# Side-chain replacements in a minibinder against a bacterial arginine repressor

Target, a bacterial arginine repressor: MQKNRYTPQSCGKQRESMHNVGPQMKARRQSLILDLIDREPLSSQEQLRRRLLKGGFEATQATISRDIKDLGLVKRSGDGAYQRPGTESSSPATLLGALEHAAAEFVRRIDRVQQLVVVRTGGGQAQALALAIDRARLDGAVGTIAGDDTVLVIASNGRRAASLVRRLEAYARR

Starting minibinder, 74 residues: QGLSAEELIRAVAPAIALGSKISSSAFVRFLQKIGDRKEALSAMRRQLSELPDDEKNRRARAFFERAIRRLESQ

Predicted complex (target, then binder):
Amino acid sequence: MQKNRYTPQSCGKQRESMHNVGPQMKARRQSLILDLIDREPLSSQEQLRRRLLKGGFEATQATISRDIKDLGLVKRSGDGAYQRPGTESSSPATLLGALEHAAAEFVRRIDRVQQLVVVRTGGGQAQALALAIDRARLDGAVGTIAGDDTVLVIASNGRRAASLVRRLEAYARR
Amino acid sequence: QGLSAEELIRAVAPAIALGSKISSSAFVRFLQKIGDRKEALSAMRRQLSELPDDEKNRRARAFFERAIRRLESQ
Repeated sequence: MQKNRYTPQSCGKQRESMHNVGPQMKARRQSLILDLIDREPLSSQEQLRRRLLKGGFEATQATISRDIKDLGLVKRSGDGAYQRPGTESSSPATLLGALEHAAAEFVRRIDRVQQLVVVRTGGGQAQALALAIDRARLDGAVGTIAGDDTVLVIASNGRRAASLVRRLEAYARR
Repeated sequence: QGLSAEELIRAVAPAIALGSKISSSAFVRFLQKIGDRKEALSAMRRQLSELPDDEKNRRARAFFERAIRRLESQ
């Protein structure tokens, strides 16, 4: 009559050597964890362990607990699934509102060169605006490059870039 | 898809020359995301050779020199 699911295999020589984990193996395992939580809701360490095993990583509960801590993973309030730190689930409307606010506050000038939307800001404001743009997931925006006072918004083509200019200009006027 | 490293490099150069402050490390990271490292290096070297060695282009030349070094070290 077995009430405990613990097996002798897990109790065997618990010789987890730091040498056997290696920086490259640890990085690969942690990258898979991030990919998994981005793609599906995993709400327990056991679910995560099962998915890691399917991906070729045999990891103890202690290792997985340490990975969760190292990566700073948190559980979202809705379904308790793991998510990246600082990516708390916000509605699309909330993220768009944050962009509208950031654009109204920070945008000084917008120009376009083919597929690039060149957004000028005040000094030190470019990174915050770029983050708001990235989080809003605007259609046609491939990504951003930011510095101190300039955000390059890269569009998938020229037509998409023109559309992004119109949207960002509208937000800036608010 | 659709955007080449050469197109991005050519578009960025005049913006930097006119005073835009863009991170060279972020620029290199984006170039690596869109693909061909050899094409990016060739295009940056071509852009650098086309920029006059004068005060107006000092910042742009320095930017591409840093970007090339970063990409070569990888």

The site is a largely nonpolar set of target strands and their adjoining loops. From binder helix 1, L8 and A11 rest on target L116, while L3, in the preceding loop, meets target Q115 and I154. In the loop after helix 1, S20 lies against target T150, K21 against target D149, and I22 against target T150 and L152. From helix 2, F30 covers target G143, I145 and I154.

All structures here are modeled, and every effect on binding is a computed estimate that no experiment has tested. Each step is compared with the parent sequence, the best design up to that point. Residues belong to the binder unless marked as the target's.

1. F27→V is predicted to be harmful. F27, in helix 2, only grazes target I145, yet with valine the model cannot place the binder reliably. So light a contact hardly explains the loss, and the ring may also support the binder's own fold.

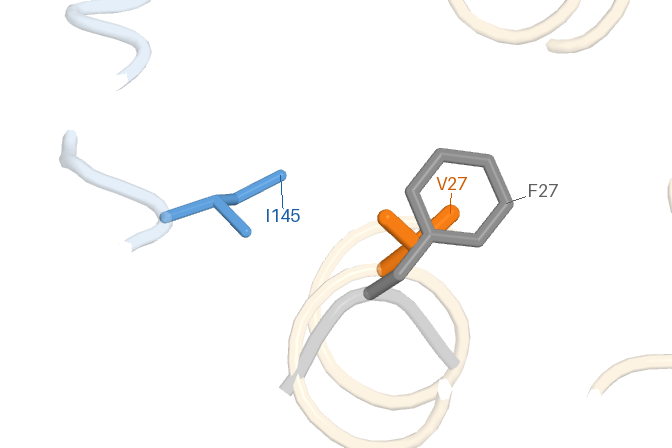
F27→V beside target I145, overlaid on the earlier pose, with the old side chain gray, the new one orange and the target blue. In every panel, a dashed line is a polar contact in that particular model; the text counts only contacts that most of the models share.

2. E7→F + A11→G + F30→V makes the design less likely to bind, by the model, and leaves its pose uncertain. In the parent sequence, E7 brushes target Q115, A11 sits on target L116, and F30 spans target G143, I145 and I154. Smaller residues at 11 and 30 offer less nonpolar surface, and glycine can loosen a helix, but the three effects cannot be separated.

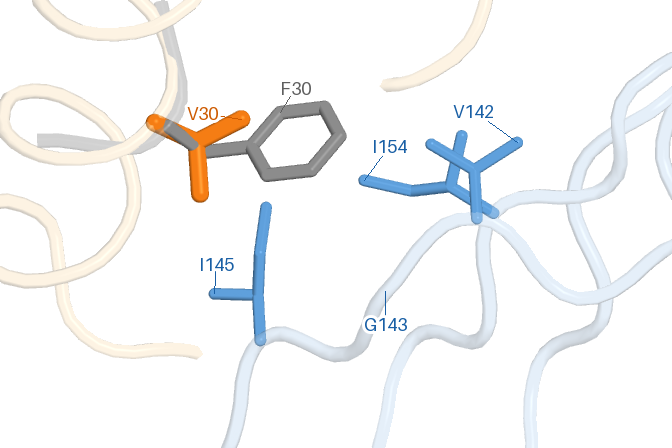
F30→V with target V142, G143, I145 and I154.

3. E7→K + I22→A + F27→D is expected to hurt. No dependable pose emerges. Alanine removes most of the side chain that lay on target T150 and L152, aspartate puts a charge where F27 approached target I145, and lysine reverses the charge near target Q115. Any of these could contribute.

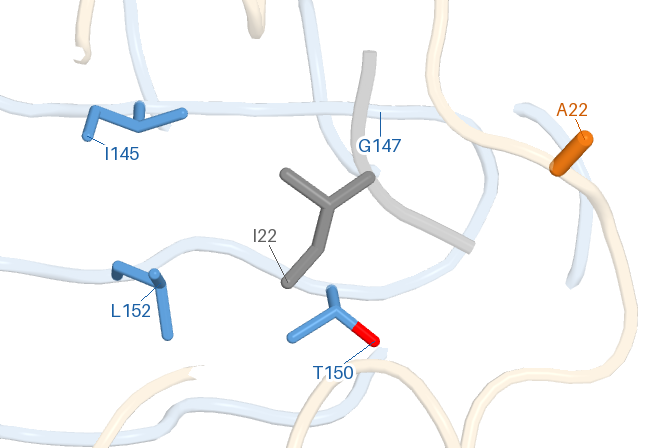
I22→A, overlaid on the earlier pose, with target I145, G147, T150 and L152.

4. G2→E is predicted to be harmless, with no clear benefit. G2 makes a glancing contact with target Q115, and the glutamate finds no lasting partner, as might be expected at the edge of an interface. The starting design remains the parent sequence.

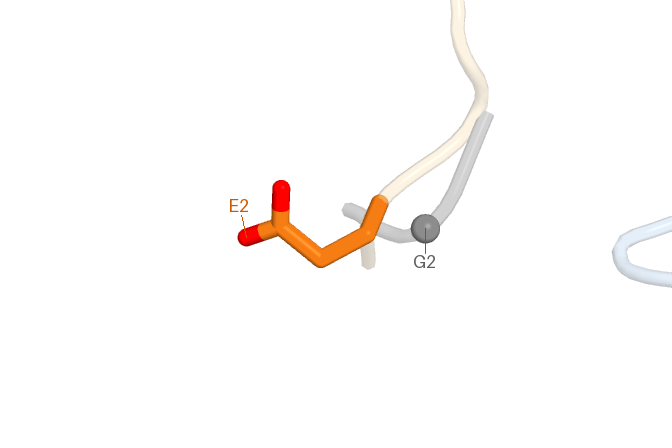
G2→E, with the old binder overlaid on the new pose and no target residue near enough to draw.

5. With G2→E + L3→I + S20→A, the design is far more likely to bind, by the model. I3 keeps the leucine's contacts with target Q115 and I154, and E2 still has no stable partner. A20 trades the serine's packing on target T150 for light contact with target V118, R120, T150 and L152. Elsewhere, P14 settles on target V113 and K21 leaves target D149.

Since G2→E alone changes little, the gain probably comes from position 3, position 20 or the combination. Losing the serine hydroxyl may suit the nonpolar target V118 and L152. All three replacements enter the parent sequence.

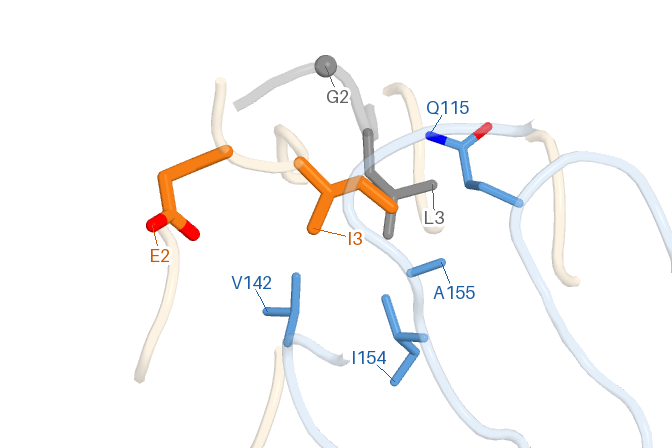
L3→I and G2→E with target Q115, V142, I154 and A155.

6. P14→E is expected to help greatly. Glutamate keeps the proline's packing on target V113 and adds a hydrogen bond to target Q114. Meanwhile I3 moves from target Q115 and I154 to target V142, and a backbone hydrogen bond between K21 and target T150 is lost.

Glutamate seems well matched here, since its methylene groups can lie on a valine while its carboxylate reaches a polar neighbor. Removing proline may also relieve strain in helix 1. E14 is carried forward in the new parent sequence.

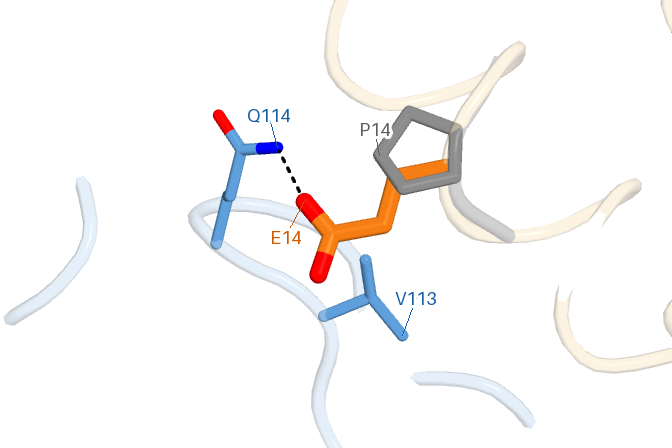
P14→E with target V113 and Q114, the old binder overlaid on the new pose.

7. E7→S + A26→G + F30→E leaves predicted binding about the same and is not kept. S7 turns a faint contact with target Q115 into a hydrogen bond, and G26 still skims target I145. E30 retains the ring's partners, target G143, I145 and I154, and adds target T144. In addition, A15 reaches target L152, I22 reaches target A146, and R29 forms a salt bridge with target D38. These gains may offset the cost of placing a charge on a nonpolar patch.

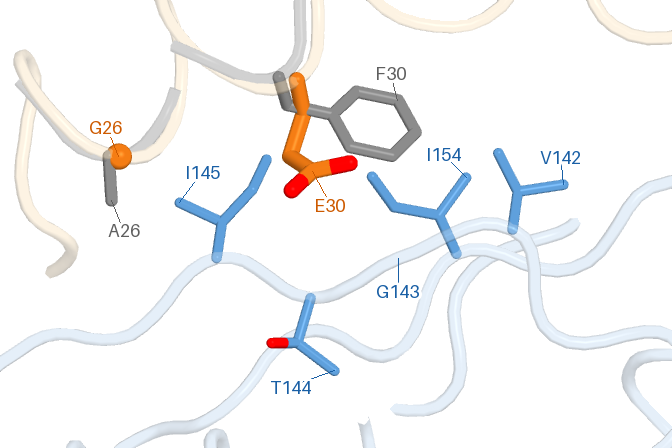
F30→E and A26→G with target G143, T144, I145 and I154, the old binder overlaid on the new pose.

8. A26→G alone is expected neither to help nor to hurt. The alanine lightly touches target I145 and A146, and glycine keeps only the first contact. The methyl group appears to contribute little, and the parent sequence is unchanged.

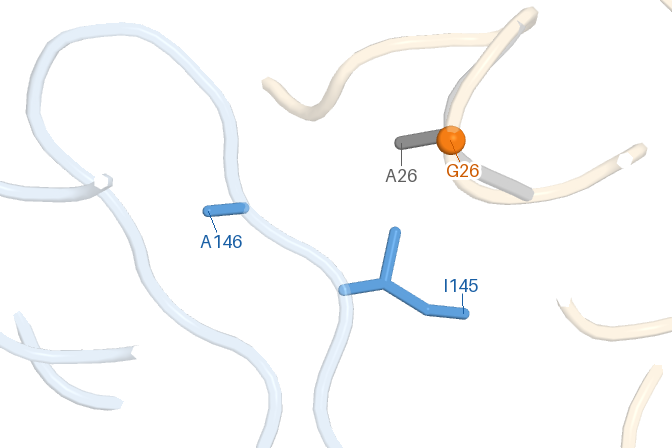
A26→G beside target I145 and A146.

9. A20→Y + F30→D + K33→L is predicted to be very harmful. Where alanine skimmed target T150 and L152, Y20 lies on target V118 and R120 and hydrogen-bonds to target D111. D30 loses target G143, keeps target I145 and I154, and hydrogen-bonds to the backbone of target T144. Position 33 has no lasting contact before or after. The binder shifts, moving I3 from target V142 to target I154. That displacement, or a short charged side chain against two isoleucines, may outweigh the new hydrogen bonds.

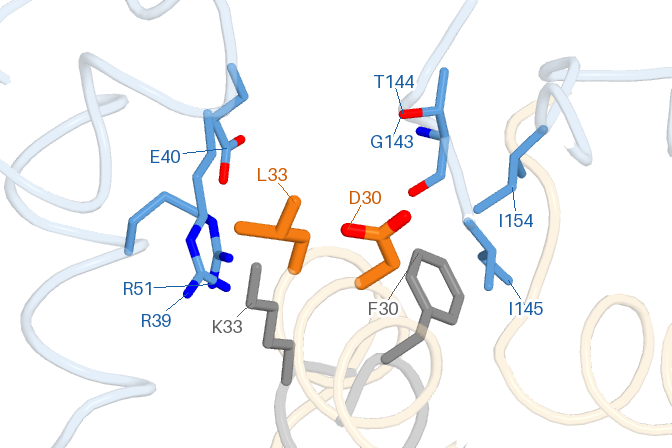
F30→D and K33→L with target R39, E40, R51, G143, T144, I145 and I154.

10. I22→Y leaves the design far less likely to bind, by the model. In the parent sequence, I22 nestles against target I145 and L152, whereas the tyrosine variant has no reliable placement. The larger, hydroxyl-bearing ring probably fits poorly between these aliphatic side chains.

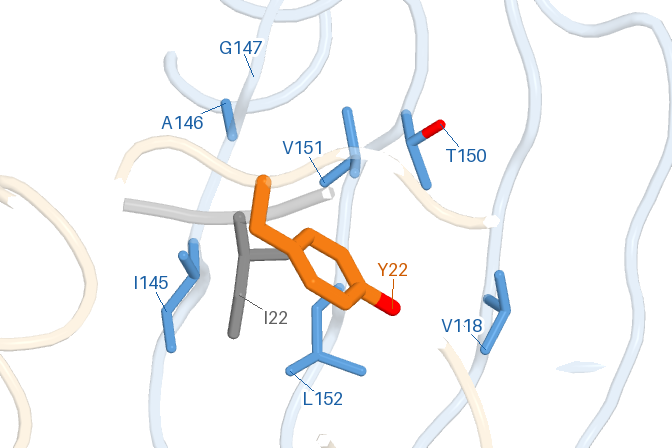
I22→Y among target V118, I145, T150 and L152.

11. I3→Y + S23→F + Q32→L is expected to hurt. Y3 leaves target V142 for target I154 and S156. S23 only brushed target I145, A146 and G147, while F23 lies against target Q127, G147 and D148 and forms a backbone-to-backbone hydrogen bond with target A146. Position 32 remains without a partner. I22 gains target A146, and R29 pairs with target D38 but also approaches target R84. Repulsion between those arginines, or the loss of target V142, could outweigh the added contacts.

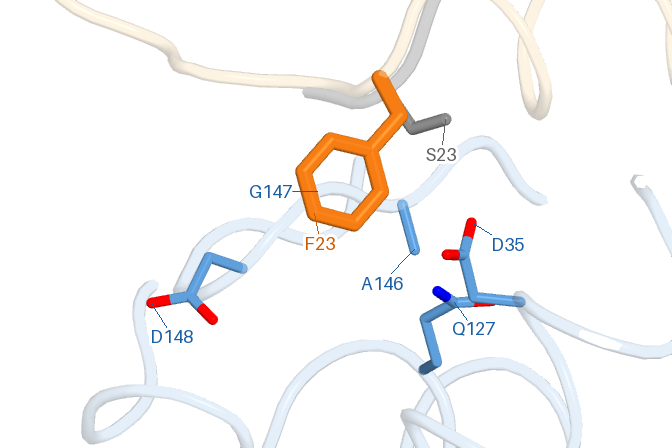
S23→F with target Q127, A146, G147 and D148, the old binder overlaid on the new pose.

12. The model predicts E2→Y + I22→W + F27→I to be very harmful, and it yields no trustworthy pose. E2 had no stable contact, but I22 and F27 both rested on target I145, with I22 also on target L152. An oversized ring at 22 would agree with step 10, although tryptophan is not tested alone.

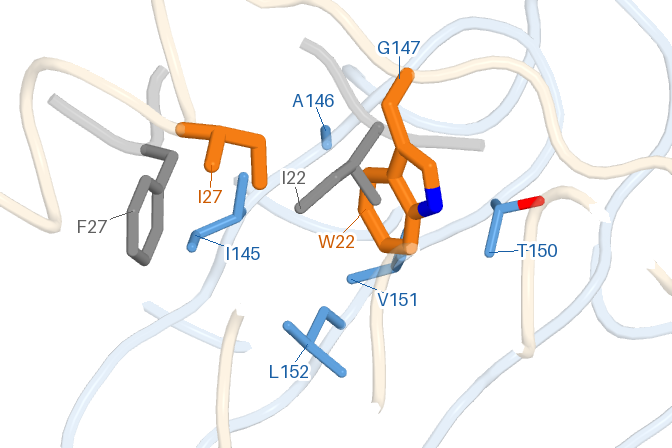
I22→W and F27→I with target I145, A146, T150 and L152.

13. With S23→E + A26→E + F30→L, the design is less likely to bind, by the model. Positions 23 and 26, previously in light contact, engage more closely: E23 meets target R28 and S31 and makes a backbone hydrogen bond with target A146, and E26 rests on target I145. L30 keeps target I145 and I154 but loses target G143. The binder moves, bringing I3 onto target Q115 and I154 and A15 onto target L152. These contacts do not clearly explain the decline.

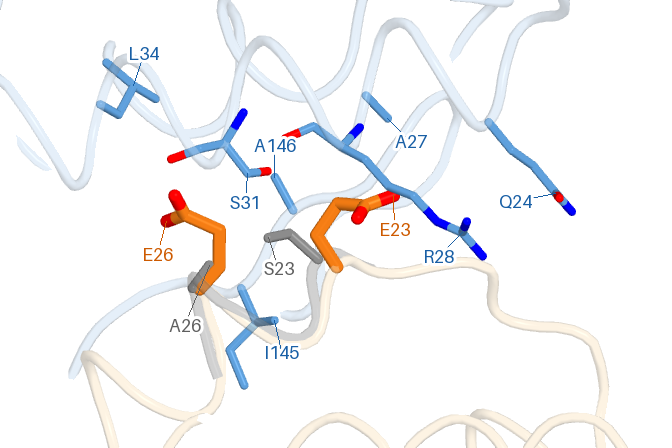
S23→E and A26→E with target R28, S31, I145 and A146, the old binder overlaid on the new pose.

14. L8→Y + A11→L + G35→Q is expected to hurt badly. Position 8 switches from target I154 to target I145, and L11 adds target V113 and Q115 to the alanine's partners, target Q114 and L116. Position 35 makes no lasting contact in either form. E14 loses its hydrogen bond to target Q114, I22 loses target I145, and I3 trades target V142 for target Q115 and I154, although K21 regains its backbone bond to target T150. Added bulk on helix 1 seems to disturb the neighboring contacts.

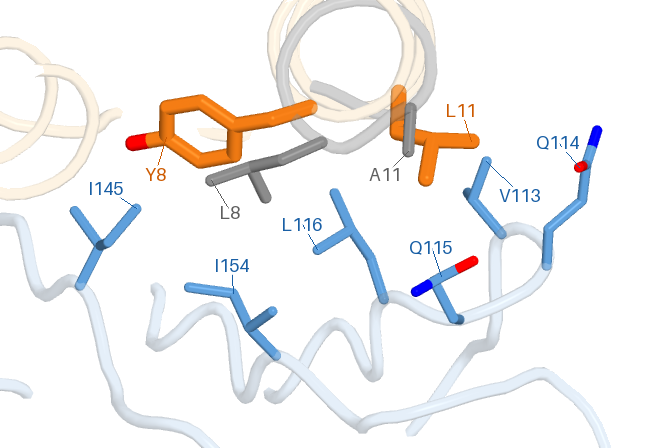
A11→L and L8→Y with target V113, Q114, Q115, L116, I145 and I154.

15. L18→W is predicted to be strongly harmful. L18, in helix 1, just reaches target V113, while tryptophan holds no consistent contact, and I22 gains target T150. These small changes do not account for so large an effect; the indole may disturb the binder's own packing.

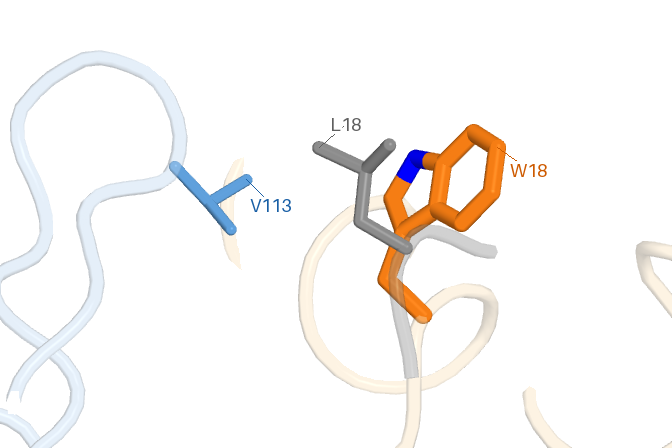
L18→W beside target V113.

16. E2→P + I22→L + K33→A makes binding far less likely, by the model. Positions 2 and 33 lack stable target contacts before and after. L22 keeps target L152 but exchanges target I145 for target T150, the binder changes position, and I3 loses target V142. This suggests that the branching of residue 22 matters as well as its size, though the other replacements may contribute.

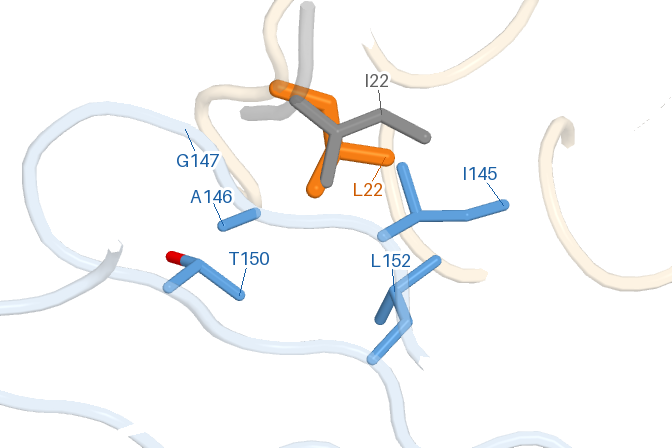
I22→L with target I145, A146, G147, T150 and L152.

The best design overall comes from step 6 and carries G2→E + L3→I + P14→E + S20→A. By the model, it is far more likely to bind than the starting design, and its interface is predicted with confidence.

Final sequence: QEISAEELIRAVAEAIALGAKISSSAFVRFLQKIGDRKEALSAMRRQLSELPDDEKNRRARAFFERAIRRLESQ

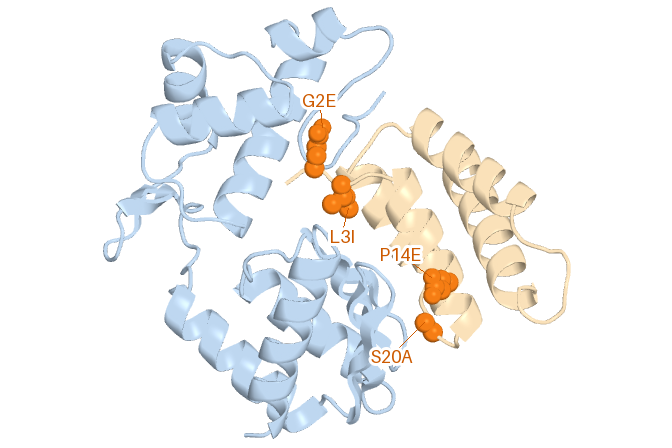
The final complex, with the target pale blue, the binder pale orange and side chains that differ from the start as orange spheres.

The predictions favor a binder that covers the target's strands with closely fitting nonpolar side chains: I3 on target V142, L8 on target I154, a small A11 on target Q114 and L116, and A15 on target V113. Around target I145 they favor isoleucine at 22, which also meets target L152, and phenylalanine at 27. F30 covers target G143, I145 and I154, although glutamate is tolerated there in one combination. At 14, glutamate is much preferred to proline, joining packing on target V113 to a hydrogen bond with target Q114.

The predictions argue against tyrosine at 22, tryptophan at 18 and valine at 27, each tested alone. Less certainly, because the evidence comes from combined replacements, they disfavor the other changes tried at 22 and 27 and added bulk at 3, 8, 11, 20 and 23. In general, they favor preserving this fit over adding contacts that displace it.